Researcher: The target is a bacterial cupin fold metalloprotein of the WbuC family.

Target sequence: MREILAQPANHILLTTVNLDSKPHRQLLTDSLFLEVLQKANASPRKRANHNFHELSEVYQRFLNVLTRDTYVQAHRHKFPPKPETFLALKGDLGFILFNDDGSIQETHYLSSQGPVYGIDIVPGVFHTLVCLSENAICFEGKSGPYEPTTDKDFASWAPAETDPNRNEYLDKLRKLF

Starting minibinder sequence: MTFDTPDEAVDELLDLAREIDRGYNRGDDERVAELLQEYAEVLQYLEEHFGADPEEVLSQFEI

Structure prediction before any mutation:
């Protein structure tokens, strides 16, 4: 068992992150969307983030940009548990929930055009998403802080992002939609 | 450990994160400690040799 429960609870000073280092407000605009799409297309991973937060903050809120070539290994947020909300802002996304054994639990077609615009999930559910349009942008909110070495409990039944067979698996997932 | 490109180092961070998760799930604290040290070294290598800001590097993994 990880020792997350033994971590100090007294984070008041840490949660007052230096806000003077950020703009007073940040608007979600078409020009921002074009910028992050360009980053994703230029990326070897074919995805990009635009984070409005510092990784140490208690509320993580960001844009995730995907293309049809983007592969996200199925994962869950278990230690610490993190609820998440996803909203489709541009394009279409297939959101997939898995049973613990890797079988498909649910599929949800998310679209900026509706009728399903987003999804809110409880902690501990294995999930991933695939881009169904040429590219897609979603807003994601989840609890922080972000710790890269504990954030994800990766699904052992899914290929790693670096696995040469990931594209076959990605194709299978997209065909669910 | 050395890397020819930032992308190779990023791929190593992805692999290390999976191995760390596997170590946590097995309760293998010694292996986890070793992997955490390797993770820190790859981040430091990215910063020192490619000028990559650790915050920016780590931000790209979030989802």
């Amino acid at each position: 068992m990880r020792e997350i429960l033994a971590q100090p609870a007294n984070h008041i000073l840490l949660t007052t992150v230096n806000l003077d280092s950020k703009p007073h407000r940040q608007l979600l605009t078409d020009s921002l969307f074009l910028e992050v799409l360009q980053k994703a297309n230029a990326s070897p991973r074919k995805r990009a983030n635009h984070n409005f937060h510092e990784l140490s903050e208690v509320y993580q809120r960001f844009l995730n940009v995907l293309t049809r070539d983007t592969y996200v290994q199925a994962h869950r947020h278990k230690f610490p548990p993190k609820p998440e909300t996803f909203l489709a802002l541009k394009g279409d996304l297939g959101f997939i929930l898995f049973n613990d054994d890797g079988s498909i639990q649910e599929t949800h077609y998310l679209s900026s055009q509706g009728p399903v615009y987003g999804i809110d999930i409880v902690p501990g559910v294995f999930h991933t998403l695939v881009c169904l349009s040429e590219n897609a942008i979603c807003f994601e909110g989840k609890s922080g802080p972000y710790e890269p070495t504990t954030d994800k409990d990766f699904a052992s039944w899914a290929p790693a992002e670096t696995d040469p067979n990931r594209n076959e698996y990605l194709d299978k997932l997209r065909k669910l939609f | 450990m050395t890397f020819d490109t930032p992308d190779e180092a990023v791929d190593e961070l992805l692999d290390l994160a999976r191995e760390i998760d596997r170590g946590y799930n097995r309760g293998d604290d010694e292996r986890v400690a070793e992997l955490l040290q390797e993770y820190a070294e790859v981040l430091q290598y990215l910063e020192e040799h490619f000028g990559a800001d650790p915050e920016e590097v780590l931000s790209q993994f979030e989802i």

Modeller: All structures and outcomes here are computed predictions, with no experimental check.

Researcher: What happens with Leu14 to His, in the binder's first helix?

Modeller: Leu14 rests against the target's Arg45 and Glu161. Predicted affinity falls, and the design has no reliable bound position. The more polar, rigid ring probably fits those side chains' carbon stems less well. Leu14 stays.

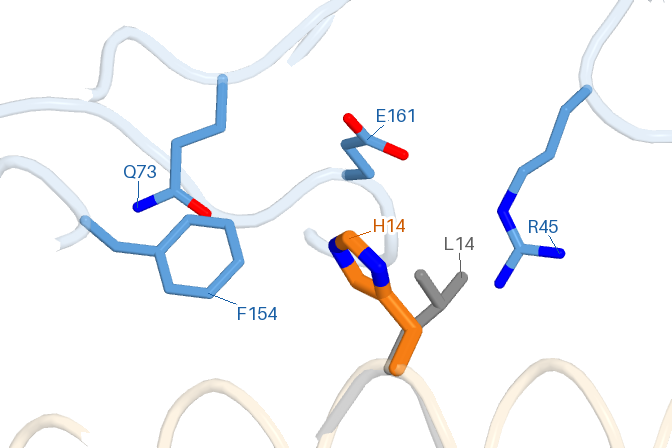
Leu14 to His, with the old side chain gray, the new one orange, and target Arg45, Gln73, Phe154 and Glu161 blue. Dashes in these pictures mark polar contacts in a single prediction; only those that persist from model to model count as bonds in the text.

Researcher: And Glu19 to Leu, in the same helix?

Modeller: Glu19 has no consistent contact with the target. Predicted affinity is essentially unchanged. Leucine finds no partner either, which likely explains the indifference, and it is not kept.

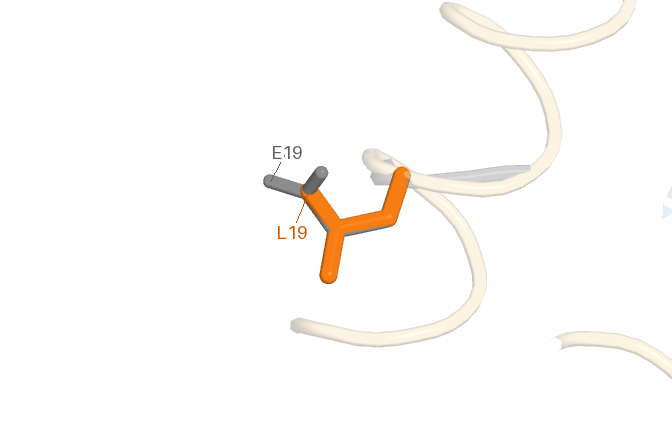
Glu19 to Leu, with no target residue near enough to draw.

Researcher: What about Tyr24 to His, further along that helix?

Modeller: Tyr24 lies against target Thr150. Predicted affinity holds about level. Histidine only grazes target Thr149 and Thr150, suggesting that the tyrosine's packing contributes little. The starting sequence remains the best design so far.

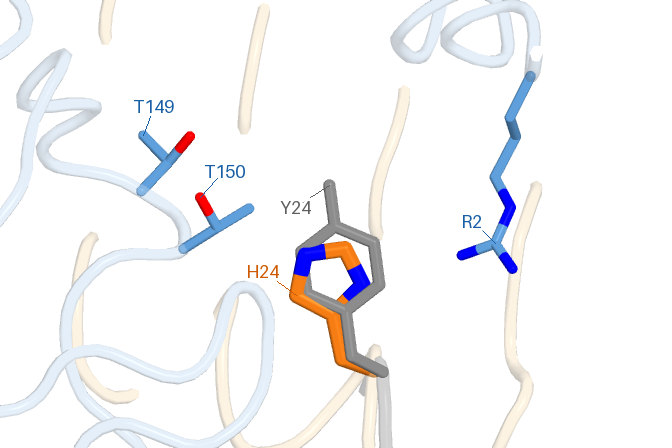
Tyr24 to His beside target Arg2, Thr149 and Thr150.

Researcher: What does Glu62 to Arg do in the binder's tail?

Modeller: Glu62 hydrogen-bonds to target Asn51 and His53, and through its backbone to Arg47 and Asn49, while nestling against the target's Gln60, Phe62, Lys142 and Tyr146. Predicted affinity falls sharply. No dependable binding mode emerges, plausibly because a longer, positive side chain cannot accept the same hydrogen bonds in this crowded site. Glu62 stays.

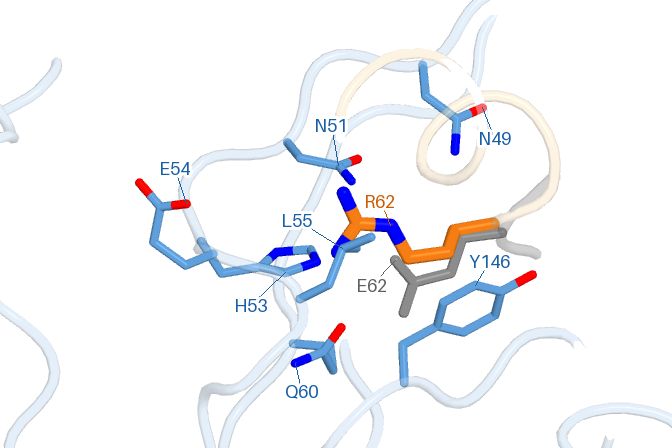
Glu62 to Arg, overlaid on the earlier pose, with target Asn49, Asn51, His53 and Tyr146.

Researcher: How about Leu58 to Met, in the third helix?

Modeller: Leu58 sits against target Pro148. There is a large decrease in predicted affinity, and the binder's placement becomes uncertain. Both residues are hydrophobic, so leucine's branched shape may be what matters, though this contact hardly explains so big a loss. Leucine is retained.

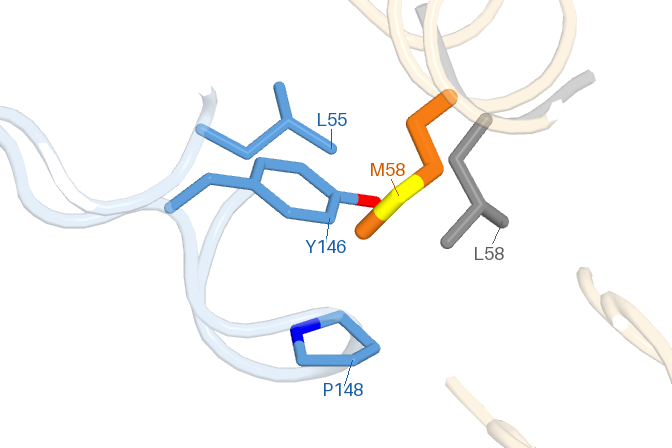
Leu58 to Met near target Leu55, Tyr146 and Pro148.

Researcher: And Glu55 to Asp, also in the third helix?

Modeller: Glu55 touches target Leu55 and hydrogen-bonds to its backbone, close to the like charge of target Glu54. Predicted affinity decreases steeply, leaving no convincing complex. Aspartate may be too short to make the hydrogen bond while still carrying the repelling charge. Glu55 stays.

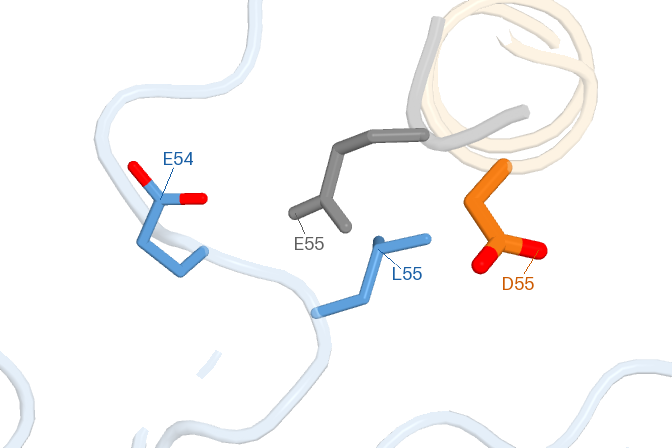
Glu55 to Asp, overlaid on the earlier pose, with target Glu54 and Leu55.

Researcher: What comes of Tyr24 to Arg?

Modeller: This replaces the ring lying on target Thr150, and predicted affinity rises. Arg24 hydrogen-bonds to the backbones of target Asn10 and Thr149 and to the Thr149 side chain, while still touching Thr150. Its length and hydrogen-bond donors seem to let it bridge two stretches of the target. This becomes the best design so far.

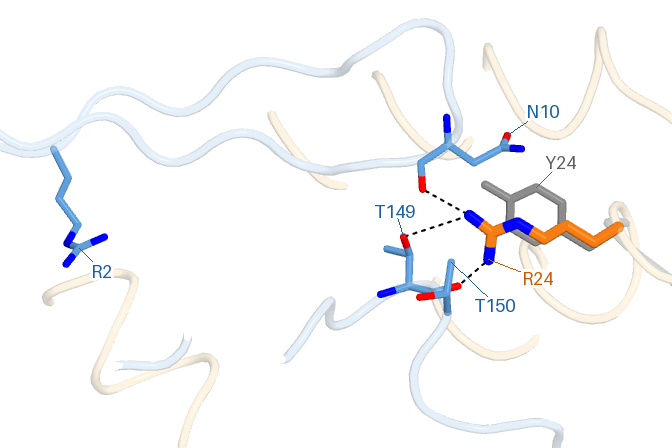
Tyr24 to Arg with target Arg2, Asn10, Thr149 and Thr150.

Researcher: Next door, what about Asn25 to Lys?

Modeller: In the current design, Asn25 only brushes target Asp153. Predicted affinity increases. Lys25 forms a salt bridge with that aspartate and a hydrogen bond to the backbone of target Phe154. A positive charge probably suits this acidic spot, especially with the binder's own Asp21 nearby. Lys25 is carried forward with Arg24.

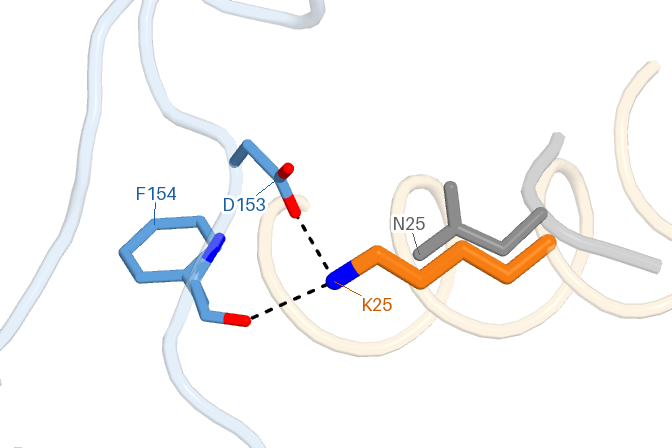
Asn25 to Lys beside target Asp153 and Phe154.

Researcher: And Asp11 to Met, earlier in the first helix?

Modeller: Asp11 contacts target Thr162. The substitution brings a rise in predicted affinity. Met11 leans on target Arg45 instead, and its flexible, nonpolar chain likely suits the arginine's carbon stem. Met11 joins the best design so far.

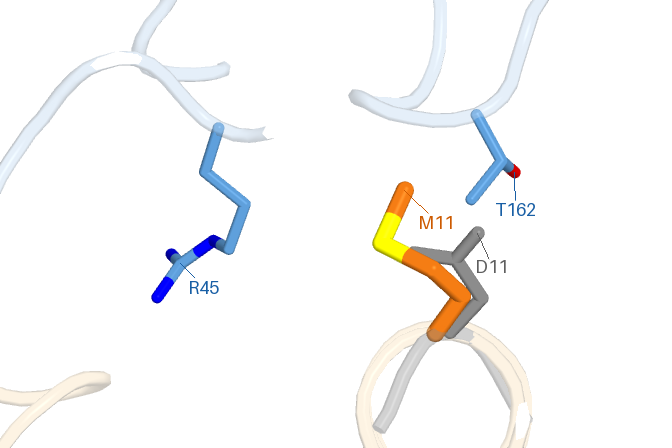
Asp11 to Met with target Arg45 and Thr162.

Researcher: What does Ala17 to Ile do, midway along that helix?

Modeller: Ala17 makes only glancing contact with target Pro148 and Phe154. Predicted affinity scarcely moves. Isoleucine packs against both, but binder Leu14 loses target Arg45, and binder Arg24 and Leu36 lose interactions with target Asn10. The gains and losses may cancel, and the design is not adopted.

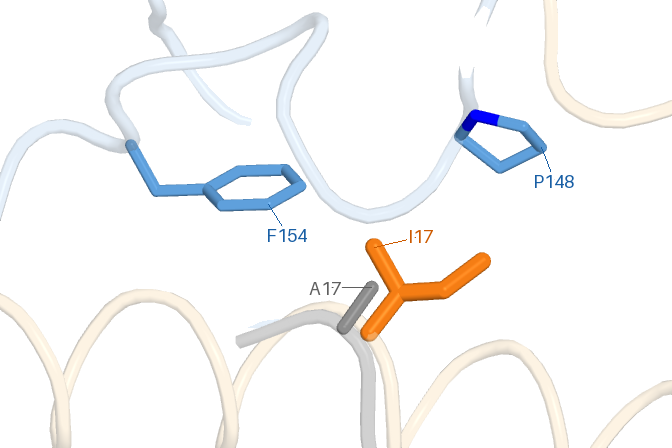
Ala17 to Ile beside target Pro148 and Phe154.

Researcher: How about Gln60 to Glu together with Ile63 to Lys?

Modeller: Binder Gln60, in the third helix, hydrogen-bonds with target Arg45, Arg47 and Asn49. Ile63, the binder's last residue, nestles among target Arg47, Asn64, Val72 and Leu129, its backbone bonding to His77 and Lys142. Predicted affinity falls for the pair. Glu60 gains a salt bridge to target Lys39 and Lys63 one to target Glu140, but position 63 loses its backbone bonds and some original packing. This design alone cannot apportion the blame, and neither substitution is kept.

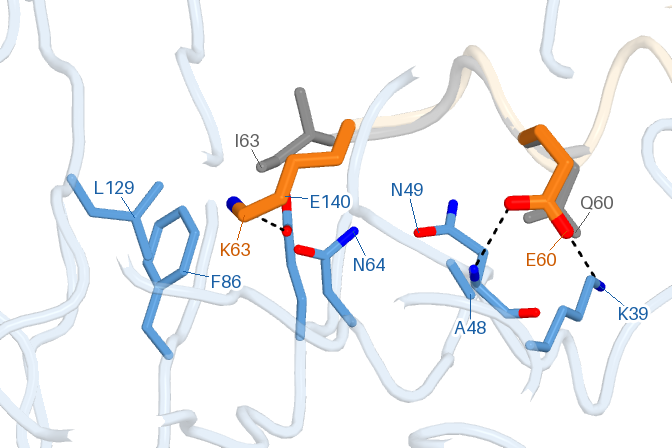
Gln60 to Glu and Ile63 to Lys with target Lys39, Asn49, Asn64, Leu129 and Glu140.

Researcher: And Ile63 to Lys by itself?

Modeller: Taking isoleucine from its site by target Val72 and Leu129 makes predicted affinity fall a long way. The binder has no trustworthy placement, suggesting that this partly nonpolar pocket prefers a compact hydrophobic residue to a long, charged one. Lys63 therefore probably drives the pair's loss too. Ile63 stays.

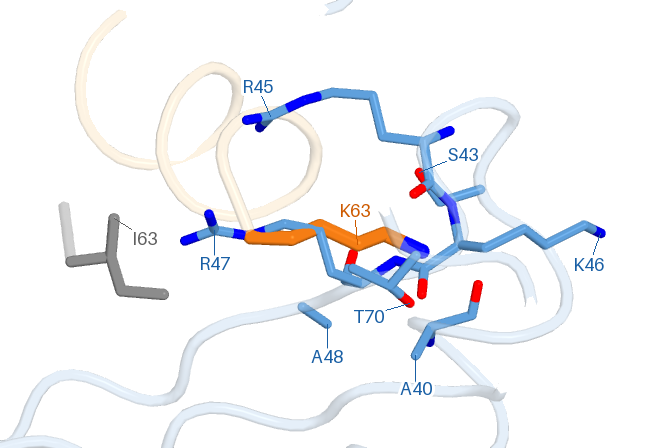
Ile63 to Lys, overlaid on the earlier pose, with target Arg45, Lys46, Arg47 and Ala48.

Researcher: What happens with Tyr39 to Phe, in the second helix?

Modeller: Tyr39 lies across target Ile12, Pro148 and Thr149. Predicted affinity decreases. Phenylalanine keeps those partners, though binder Arg18 loses its packing against target Phe154. The hydroxyl appears useful, but the contacts do not show why. Tyrosine is retained.

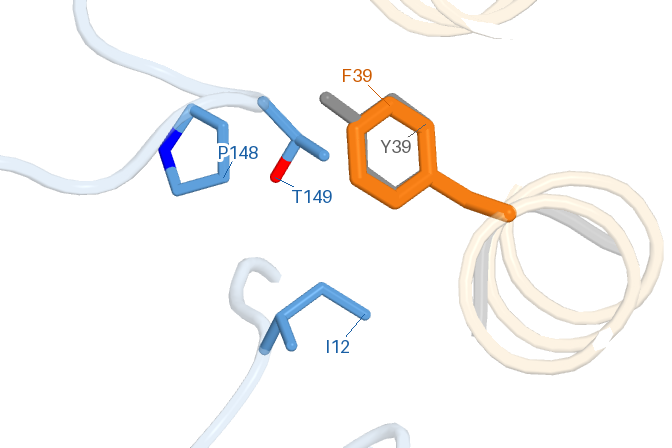
Tyr39 to Phe with target Ile12, Pro148 and Thr149.

Researcher: What about combining Ala17 to Ile with Ile63 to Lys?

Modeller: Ala17 skims target Pro148 and Phe154, while Ile63 occupies the pocket by target Val72 and Leu129. The result is a fall in predicted affinity. Ile17 packs more fully, and Lys63 forms salt bridges with target Glu84 and Glu140, which apparently fail to repay the lost packing and backbone bonds. The single substitutions point to lysine as the cause, and the pair is dropped.

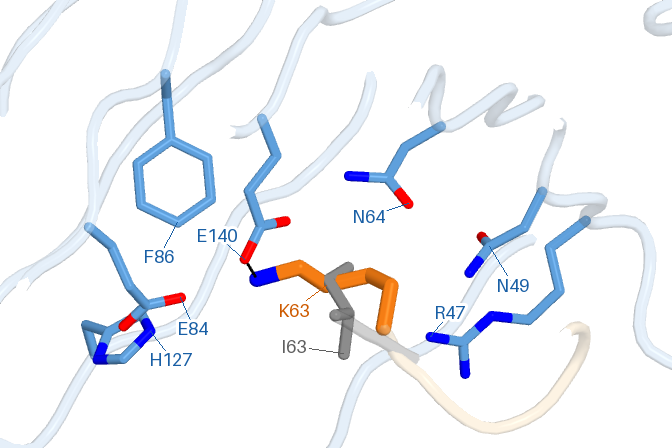
Ile63 to Lys among target Arg47, Asn64, Glu84, Phe86 and Glu140.

Researcher: And Leu36 to Val, in the second helix?

Modeller: Leu36 touches target Asn10 and Thr149. Predicted affinity stays much the same. Valine reaches both as well, so the position seems to tolerate a smaller hydrophobic residue. The best design so far keeps leucine.

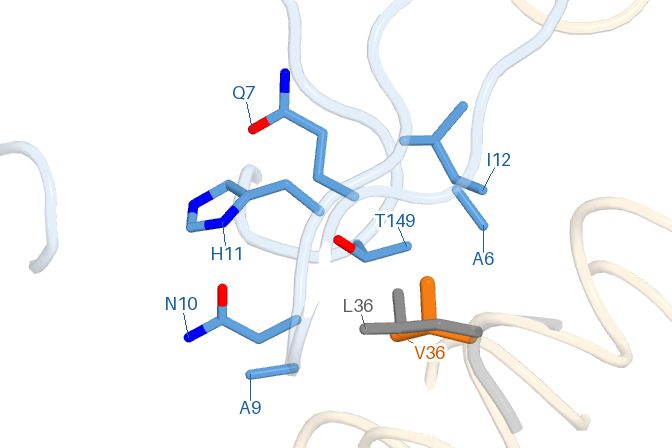
Leu36 to Val near target Asn10, Ile12 and Thr149.

Researcher: What comes of Ala17 to Ile with Arg24 to Phe?

Modeller: Ala17 lightly touches target Pro148 and Phe154, and Arg24 bonds to the backbones of target Asn10 and Thr149. Predicted affinity rises. Ile17 settles against Pro148 and Phe154, while Phe24 trades the hydrogen bonds for packing against target Met1, Arg2, Leu5 and Thr150. Since Ile17 alone is neutral, the ring's broad, largely nonpolar contact is the likelier source of the gain, although the two may cooperate. Both are carried forward.

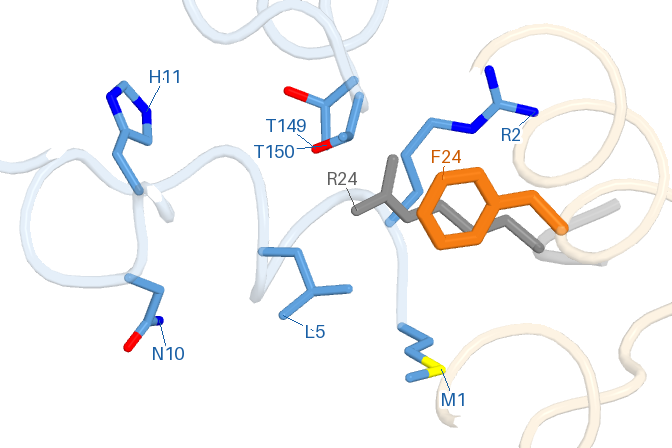
Arg24 to Phe with target Met1, Arg2, Leu5 and Thr150.

Researcher: And Phe24 to Val?

Modeller: Phe24 spans target Met1, Arg2, Leu5 and Thr150. With valine, predicted affinity decreases. It makes no lasting target contact, presumably being too short. Engaging the target's N-terminal region seems to be what counts here, as arginine and phenylalanine do and tyrosine, histidine and valine do not. Phe24 stays.

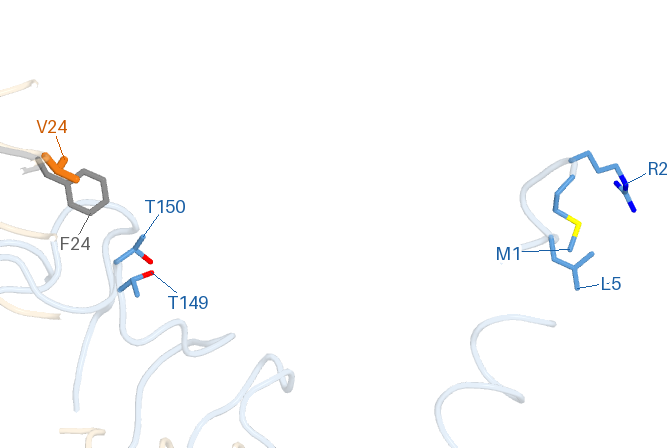
Phe24 to Val with target Met1, Arg2, Leu5, Thr149 and Thr150.

Researcher: Which design is best overall?

Modeller: The one carrying Asp11 to Met, Ala17 to Ile, Tyr24 to Phe and Asn25 to Lys. Its predicted affinity is far above that of the starting design, and its interface is modelled with confidence.

Final sequence: MTFDTPDEAVMELLDLIREIDRGFKRGDDERVAELLQEYAEVLQYLEEHFGADPEEVLSQFEI

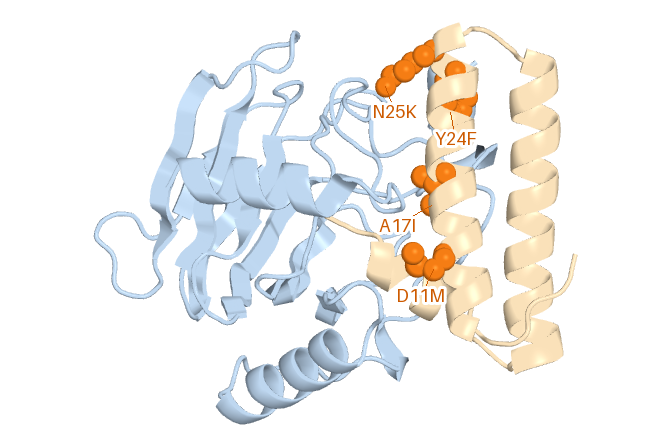
The whole final complex, with the target pale blue, the binder pale orange and the substituted side chains as orange spheres.

Researcher: What does this target want from a binder?

Modeller: The predictions favor an anchor built from the binder's third helix and tail. That means Glu55 long enough to reach the backbone of target Leu55, Leu58 against target Pro148, Glu62 bonding to target Asn51 and His53, and hydrophobic Ile63 by target Val72. They also favor keeping binder Leu14 against target Arg45, and binder Tyr39, hydroxyl included, by target Ile12 and Thr149.

The predicted gains lie along the first helix: methionine at 11, a positive side chain at 25 facing target Asp153, and a large one at 24 that reaches the target's N-terminal region, best of all phenylalanine alongside Ile17. Binder positions 19 and 36 look tolerant of the substitutions tried.

The predictions argue against histidine at 14, a small residue at 24, and positive charges at 62 or 63, even where new salt bridges form. In the anchor, substitutions as mild as aspartate at 55 or methionine at 58 are also best avoided.